An aspartate sits in a loop of the target, next to a glycine and among several other acidic residues, offering a binder both a negative charge and backbone to hydrogen-bond with. The target is a Knr4/Smi1-like domain-containing protein from Corynebacterium, possibly just one domain of it, and its partner here is a 90-residue minibinder. Every structure and every effect on binding described below is predicted by computer, not measured.

Target sequence: MINLEDFAGFEDSYAFGKGSRLREIEAGFAEAPAWLPEDFKYLFTQCDRWALVGVEMFSPLPVPYSPDRRALTLNAEFHEDYPGHDDLFAAGEMGDNDYLVLQYVEDAVMCGYFNTEDEEWFGKKFPSLTAWAYACLKANGDPSV

Starting binder: MKKELFRKLKRLFKYFNRSMFRGGKFDPELRRELYDTLYEVLEEAKDDEELRELIEALIEILERGEEKGFTIREKFEVFRLAREILKKLR

Predicted structure:
């Protein structure tokens, strides 16, 4: 589980808003894959928008200043643009057309970067979103190198 | 042509989008390279009004924000504009 207080002093972490009620967040993910992990789903009880090391995470709910940016809407676009990746869920975008993605593999959910030009992973895969987030703290930046 | 500009902007945008959420202090050489590249895309995009509008909007925000600081709305808008510009260039 990610506790945003752990990132309060981290220069590469920018959180905005106080978050939403758990029921609203669960409703926003109602049609998401059943395998979505709790550390991603419950992130937005702590904030409305979060950018970590150049990755803006996708909220299940309308976000301030960008009400159309919802996780399921953006994932519909992701899968339309990049078919053949049904095991992936785009958890965030890097603003350079690459994504942070979650993948369901053998009862685990892996996390890593997805290159849209080549349609493949790049860099290190992490055993969870939480592991990726805290690896950013440990590396004081992008942990994929 | 477009592929070369796309890859150059992709690299520059990765740096600038991250820097935007860190207070918007930019390396002078990368800043110059970004503006040079954006103006090069403007010259190549004279028949694509939508792309020109995206680039002009980005330049306006960057120039204002470097002088007066970036608002929260501008930080997220730069992120969106970068995404849309790259989508039009691929």
């Amino acid at each position: 589980m990610i506790n945003l207080e752990d990132f309060a002093g981290f220069e590469d972490s920018y959180a905005f808003g106080k978050g939403s009620r758990l029921r609203e967040i669960e409703a926003g993910f109602a049609e998401a894959p059943a395998w979505l992990p709790e550390d991603f789903k419950y992130l937005f009880t702590q904030c409305d928008r979060w950018a970590l090391v150049g990755v803006e995470m996708f909220s299940p709910l309308p976000v301030p200043y960008s009400p159309d940016r919802r996780a399921l809407t953006l994932n519909a676009e992701f899968h339309e643009d990049y078919p053949g990746h049904d095991d992936l869920f785009a958890a965030g975008e890097m603003g350079d057309n690459d994504y942070l993605v979650l993948q369901y593999v053998e009862d685990a959910v892996m996390c890593g970067y997805f290159n849209t030009e080549d349609e493949e992973w790049f860099g290190k895969k992490f055993p969870s979103l939480t592991a990726w987030a805290y690896a950013c703290l440990k590396a004081n930046g992008d942990p994929s190198v | 042509m477009k592929k070369e500009l796309f890859r150059k902007l992709k690299r520059l945008f990765k740096y600038f989008n991250r820097s935007m959420f860190r207070g918007g202090k930019f390396d002078p050489e990368l800043r110059r390279e970004l503006y040079d590249t954006l103006y090069e895309v403007l010259e190549e995009a004279k028949d694509d009004e939508e792309l020109r509008e995206l680039i002009e909007a980005l330049i306006e925000i960057l120039e204002r924000g470097e002088e007066k600081g970036f608002t929260i709305r501008e930080k997220f808008e730069v992120f969106r504009l970068a995404r849309e510009i790259l989508k039009k260039l691929r």

That aspartate is the target's D96. The binder's helix 1 runs past it toward the target's D12, while helix 4 lies across the target's strand residues R49, E56 and E93. Each variant is made from the baseline, the highest-ranking design up to that point, and compared with it.

## Position 14

What does K14R, one positive side chain for another in helix 1, do? The variant ranks far higher and becomes the baseline. The lysine only rests against the target's D96. Arginine keeps that contact, reaches the target's M94 and forms a salt bridge with its D142, probably because the longer side chain and broad charged tip suit these acidic loops. The binder's F13 also comes to touch D96.

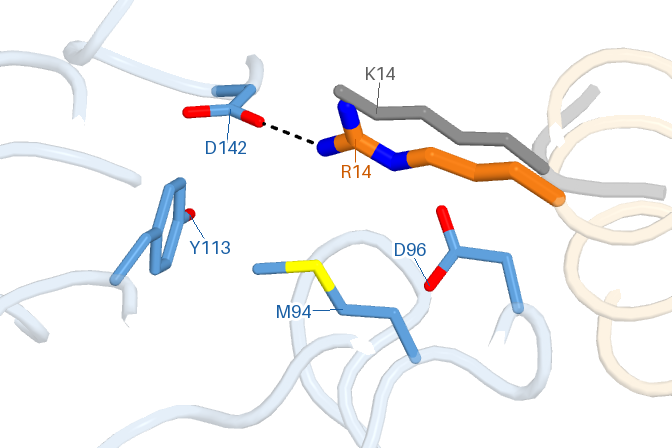
K14R beside the target's M94, D96 and D142, with the old side chain gray, the new one orange and target residues blue. Each close-up shows one of several predicted models, with close polar atoms joined by dashes; some don't hold up in repeat predictions, and the text doesn't count them.

## Positions 79, 86 and 90

How do F79L and L86M in helix 4 fare together with R90K at the binder's tip? They rank higher, and all three are carried forward. L79 keeps the phenylalanine's contacts with the target's E56 and E93 but leaves G95. M86 lies against the target's D96 and N97, as leucine did. K90 retains the salt bridge to the target's E119 and a hydrogen bond to its T116 backbone, losing the one to E117. These contacts don't explain the gain, and no single substitution can be credited.

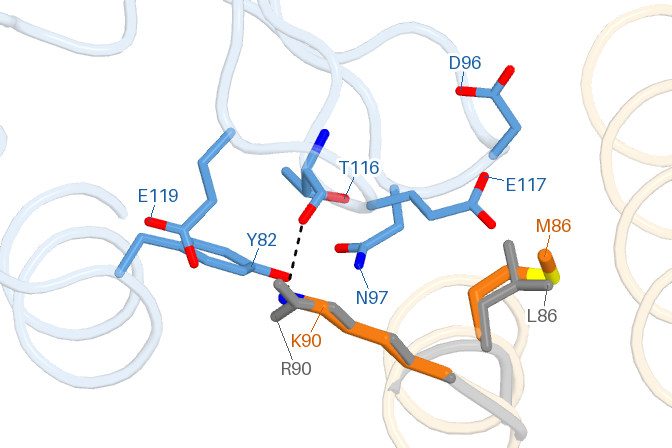
R90K and L86M with the target's D96, N97, T116, E117 and E119.

## Positions 22, 26 and 53

What about R22K, F26V and E53G? The ranking hardly moves, so the baseline stays. At binder position 22 in helix 1, lysine keeps the salt bridge to the target's D12 and still touches Y14, but gives up E11, which seems dispensable. Binder positions 26, in a loop, and 53, in helix 3, have no lasting target contact before or after.

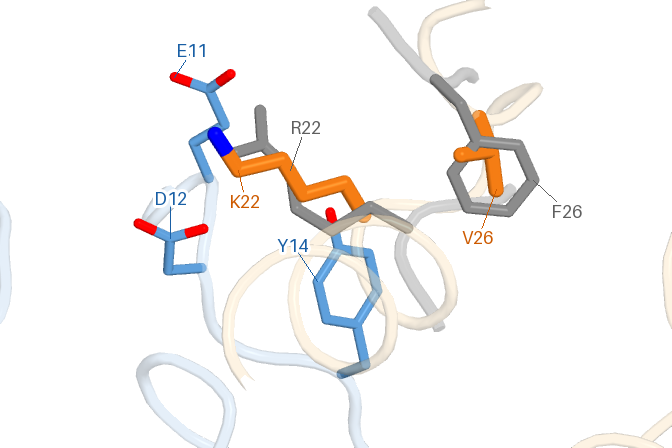
R22K and F26V, with the target's E11, D12 and Y14.

## Positions 13, 22 and 86

Where do F13N, R22F and M86N leave the design? It ranks far lower and is dropped. The prediction cannot place this binder reliably, so new contacts are unknown. The variant removes a ring and a methionine that flank the target's D96, along with the charge facing its E11 and D12. Any of these could contribute.

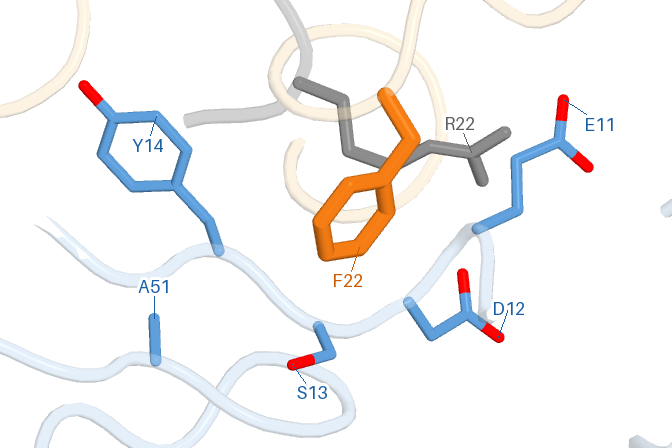
R22F near the target's E11, D12 and Y14.

## Position 79

Does L79M, a swap between hydrophobic residues of similar size, matter? It does: the variant ranks lower, and leucine stays. Leucine touches the target's E56 and E93, whereas methionine touches only E93. A branched side chain may cover this patch of strand better than a slender, flexible one.

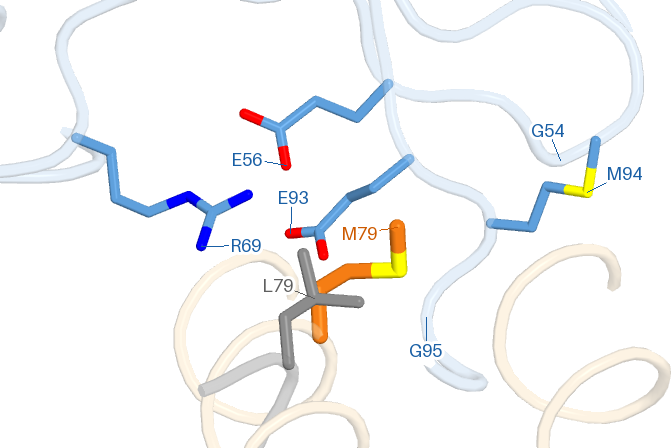
L79M with the target's E56, E93 and G95.

## Position 13

What happens when F13G removes a side chain from helix 1? The design ranks far lower and is set aside. The ring lay against the target's D96, while glycine merely grazes G95. Helix 4 shifts too, with the binder's I72 leaving the target's R49 and its L79 leaving E93. Glycine favors helices poorly, so the cost may involve the binder's shape as well as the missing contact.

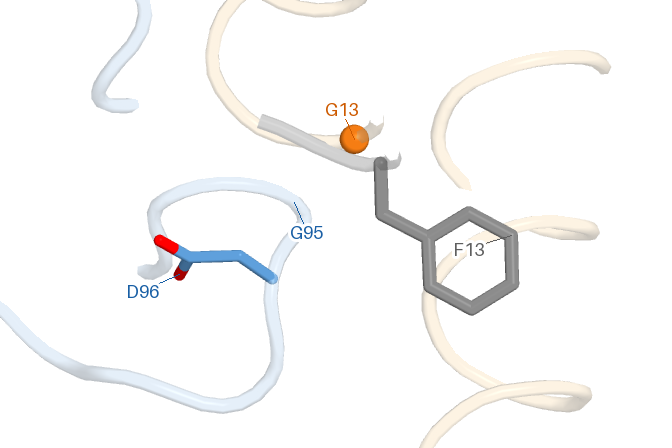
F13G next to the target's G95 and D96.

## Position 14 again

With the rest of the baseline in place, what does R14K do? The lysine variant ranks far lower, so arginine remains. In this baseline, arginine touches the target's M94 and forms salt bridges with D96 and D98, while lysine merely leans on D96. Arginine's acidic partners vary between models, but both directions of the swap suggest that positive charge alone is not enough here.

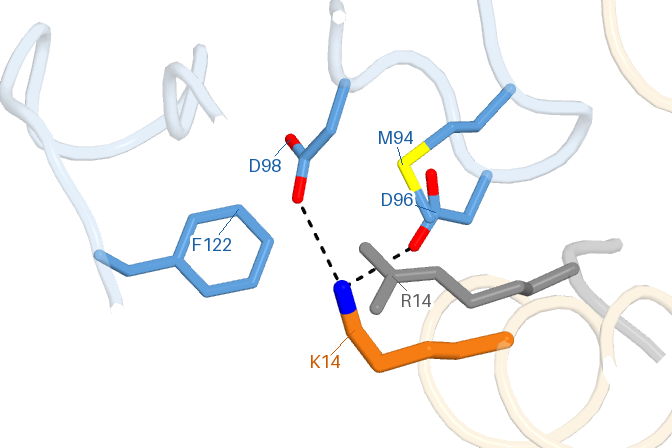
R14K with the target's M94, D96 and D98.

## Position 22

And if R22A shortens that arginine to a methyl group? The two designs rank about level, and R22 is kept. Alanine loses the salt bridges to the target's E11 and D12 and the hydrogen bond to Y14, which it only brushes. Salt bridges can look persuasive and add little, perhaps because water serves these charges about as well.

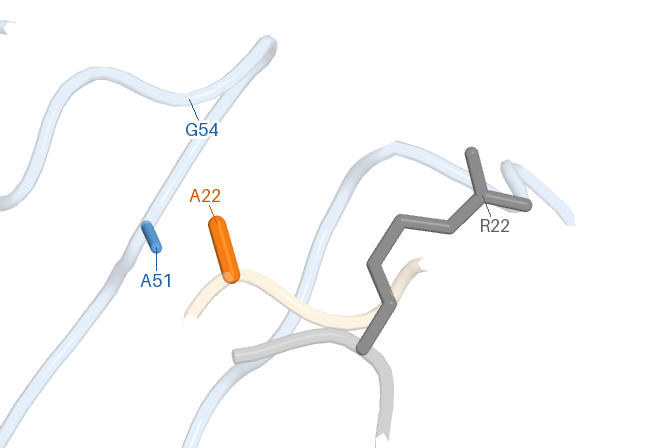
R22A near the target's A51 and G54, with the old binder laid onto the new pose.

## Position 13 again

How does F13V compare with the baseline? It ranks far lower and goes no further, with no trustworthy placement on the target. Valine is hydrophobic, but it is shorter than the ring that met the target's D96, and its branching near the backbone suits helices poorly. Together with the glycine result, this suggests a need for bulk, good helix geometry or both.

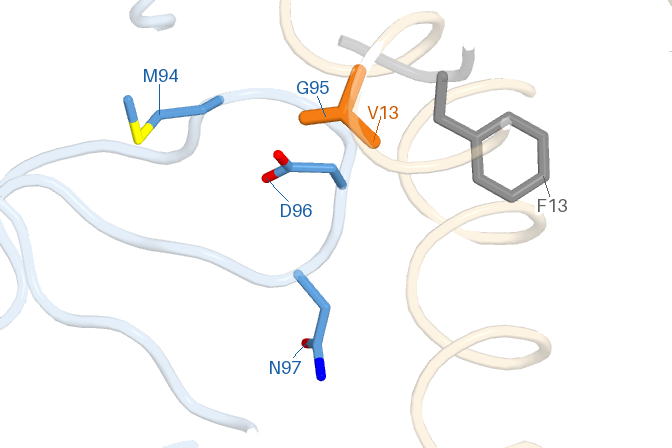
F13V by the target's G95, D96 and N97, with the variant laid onto the earlier design's pose.

## Positions 3, 13 and 22

What comes of K3R, F13I and R22K, all in helix 1? Far lower is where they rank, and none is kept. No dependable pose emerges. The binder's K3 had no regular target contact, and R22K was tolerated in an earlier combination. Suspicion therefore falls on losing the ring beside the target's D96, though F13I is not tested alone.

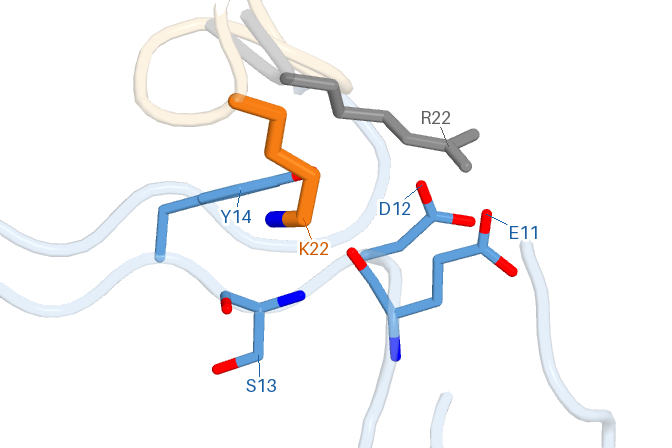
R22K near the target's E11, D12 and Y14, with the variant laid onto the earlier design's pose.

## Position 18

What is the effect of R18I, a hydrophobic residue for a charged one in helix 1? The variant ranks far lower, leaving the baseline unchanged. Arginine lies along the target's V53 and G54 and pairs with D12, but isoleucine keeps only V53. The binder's neighboring N17 also loses hydrogen bonds to the target's G54 and M94 backbone. Unlike R22, which faces the same aspartate, R18 appears to help seat the helix.

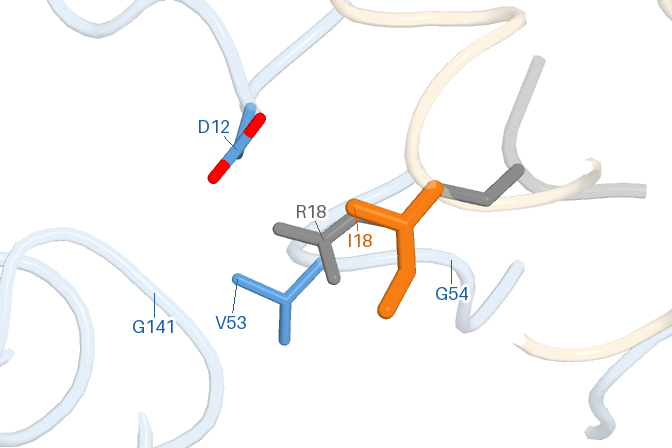
R18I with the target's D12, V53 and G54.

## Position 21

How does F21L, a smaller hydrophobic residue in helix 1, fare? It ranks higher and joins the baseline. The ring only skims the target's Y14, R49 and E56, whereas leucine settles against A51, G54 and E56. The small alanine and glycine probably leave a shallow surface that leucine fits more closely. The gain comes even though the binder's N17 loses its hydrogen bond to G54.

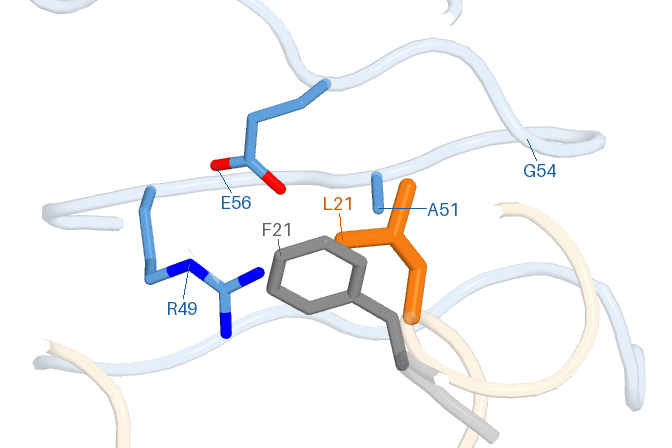
F21L among the target's R49, A51, G54 and E56.

## Positions 10, 18 and 83

What follows from K10A, R18E and R83Y? The combination ranks far lower and is discarded, its placement too uncertain to read. In the baseline, the binder's K10 pairs with the target's D98 and E117, R18 with D12, and R83 in helix 4 with E93. All these positive charges go, and E18 would bring a negative one near D12. Poorer charge matching is plausible, though the blame cannot be divided.

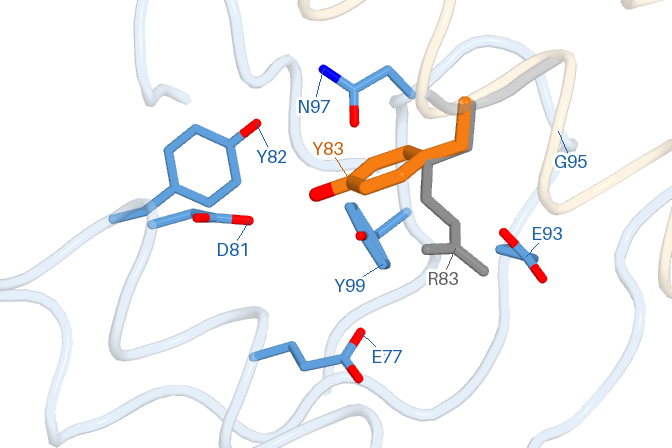
R83Y near the target's E77, E93 and N97, with the variant laid onto the earlier design's pose.

## Positions 6, 73 and 83

Where do F6H, R73E and R83L land? They rank far lower, and the baseline holds. H6 adds a hydrogen bond to the target's E117, and E73 still touches its Y65. L83 escapes the like charge of the target's R69 and stays near E93 and N97, but loses the E93 salt bridge and the backbone hydrogen bond to G95. The binder's L21 and F76 both leave the target's E56. These losses may outweigh the gains, but no substitution is isolated.

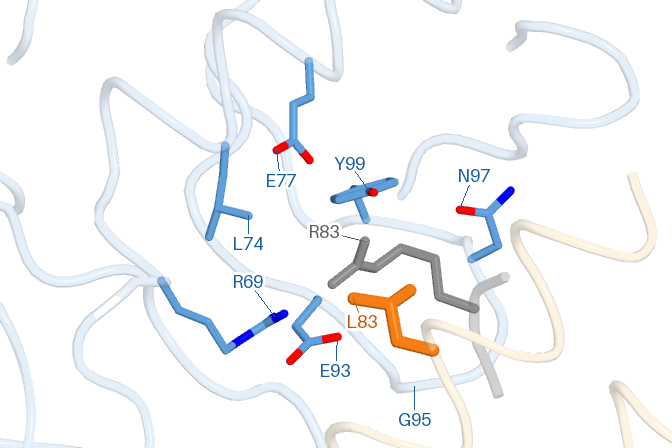
R83L with the target's R69, E93, G95 and N97.

## Position 72

What does I72M in helix 4 change? The variant ranks much the same, so isoleucine stays. Methionine keeps the contact with the target's R49 and adds Y65, while the binder's L21 loses touch with E56. Either hydrophobic side chain seems adequate here.

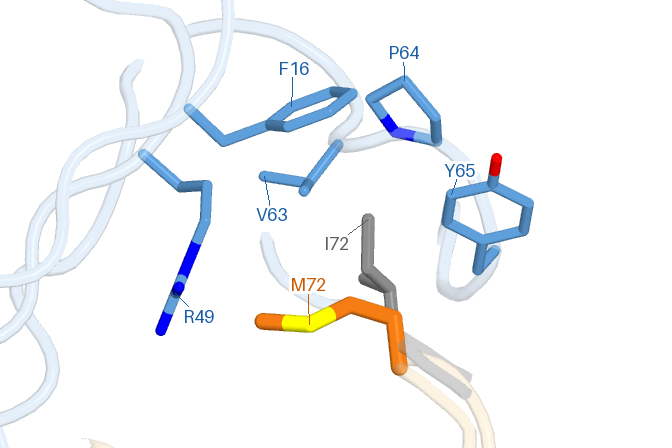
I72M beside the target's R49 and Y65.

## Positions 13, 76 and 83

How does the binder fare with F13E, F76K and R83N? It ranks far lower, without a credible pose, and is not pursued. F76 in helix 4 had nestled among the target's R49, E56, V63, S66 and R69, where lysine would approach positive charges. E13 would sit near the target's acidic D96, and N83 cannot form a salt bridge with its E93. Each is a possible cause.

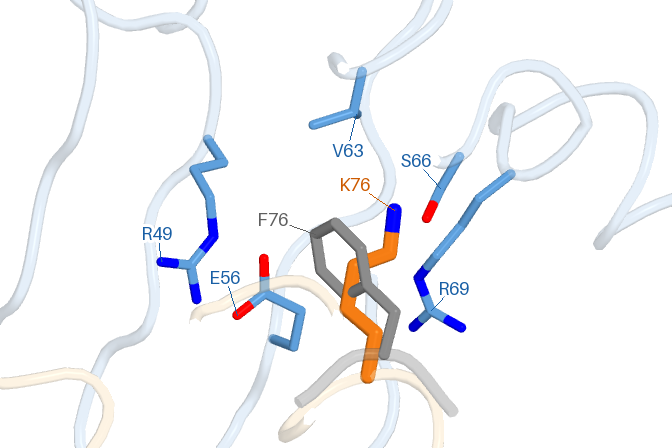
F76K among the target's R49, E56, V63 and R69, with the variant laid onto the earlier design's pose.

## Positions 17, 76 and 83

What do the aromatic substitutions N17Y, F76Y and R83F bring? This variant ranks far lower and is not adopted. Its position on the target is unresolved. Tyrosine replaces the small N17 that hydrogen-bonds to the target's M94 and G95 backbone, a hydroxyl is added to the enclosed ring at binder position 76, and the charge facing the target's E93 disappears. Crowding or lost polar contacts could be responsible.

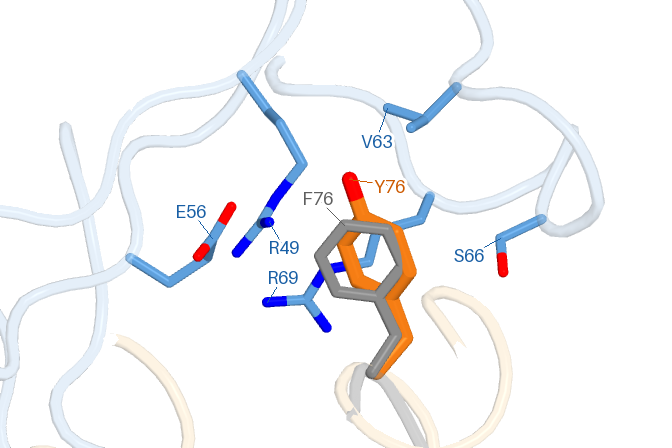
F76Y among the target's R49, E56, V63 and R69, with the variant laid onto the earlier design's pose.

## The resulting design

The best design overall carries K14R, F21L, F79L, L86M and R90K. It ranks far higher than the start, and its interface is predicted with confidence.

Final binder: MKKELFRKLKRLFRYFNRSMLRGGKFDPELRRELYDTLYEVLEEAKDDEELRELIEALIEILERGEEKGFTIREKFEVLRLAREIMKKLK

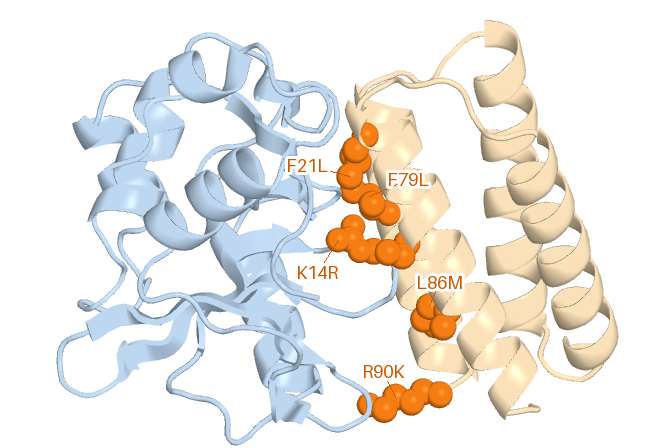
The final complex, with the target pale blue, the binder pale orange and side chains that differ from the start as orange spheres.

## What this target wants

The predictions favor a binder whose helix 1 meets the target's acidic loops with arginine at positions 14 and 18. They also favor phenylalanine at binder position 13, although its slight contact with the target does not fully explain why. Over the target's strands, leucine is preferred to phenylalanine at binder position 21 and to methionine at 79.

The binder's K10, N17, F76 and R83 also carry the modelled interface, supplying positive charges, backbone hydrogen bonds and a well-enclosed ring. Keeping them is prudent, but they were changed only in combinations. Binder position 22 tolerates alanine, and 72 accepts methionine. The predictions argue against lysine at 14, isoleucine at 18, glycine or valine at 13, and stripping several positive charges from the face that meets this acidic site.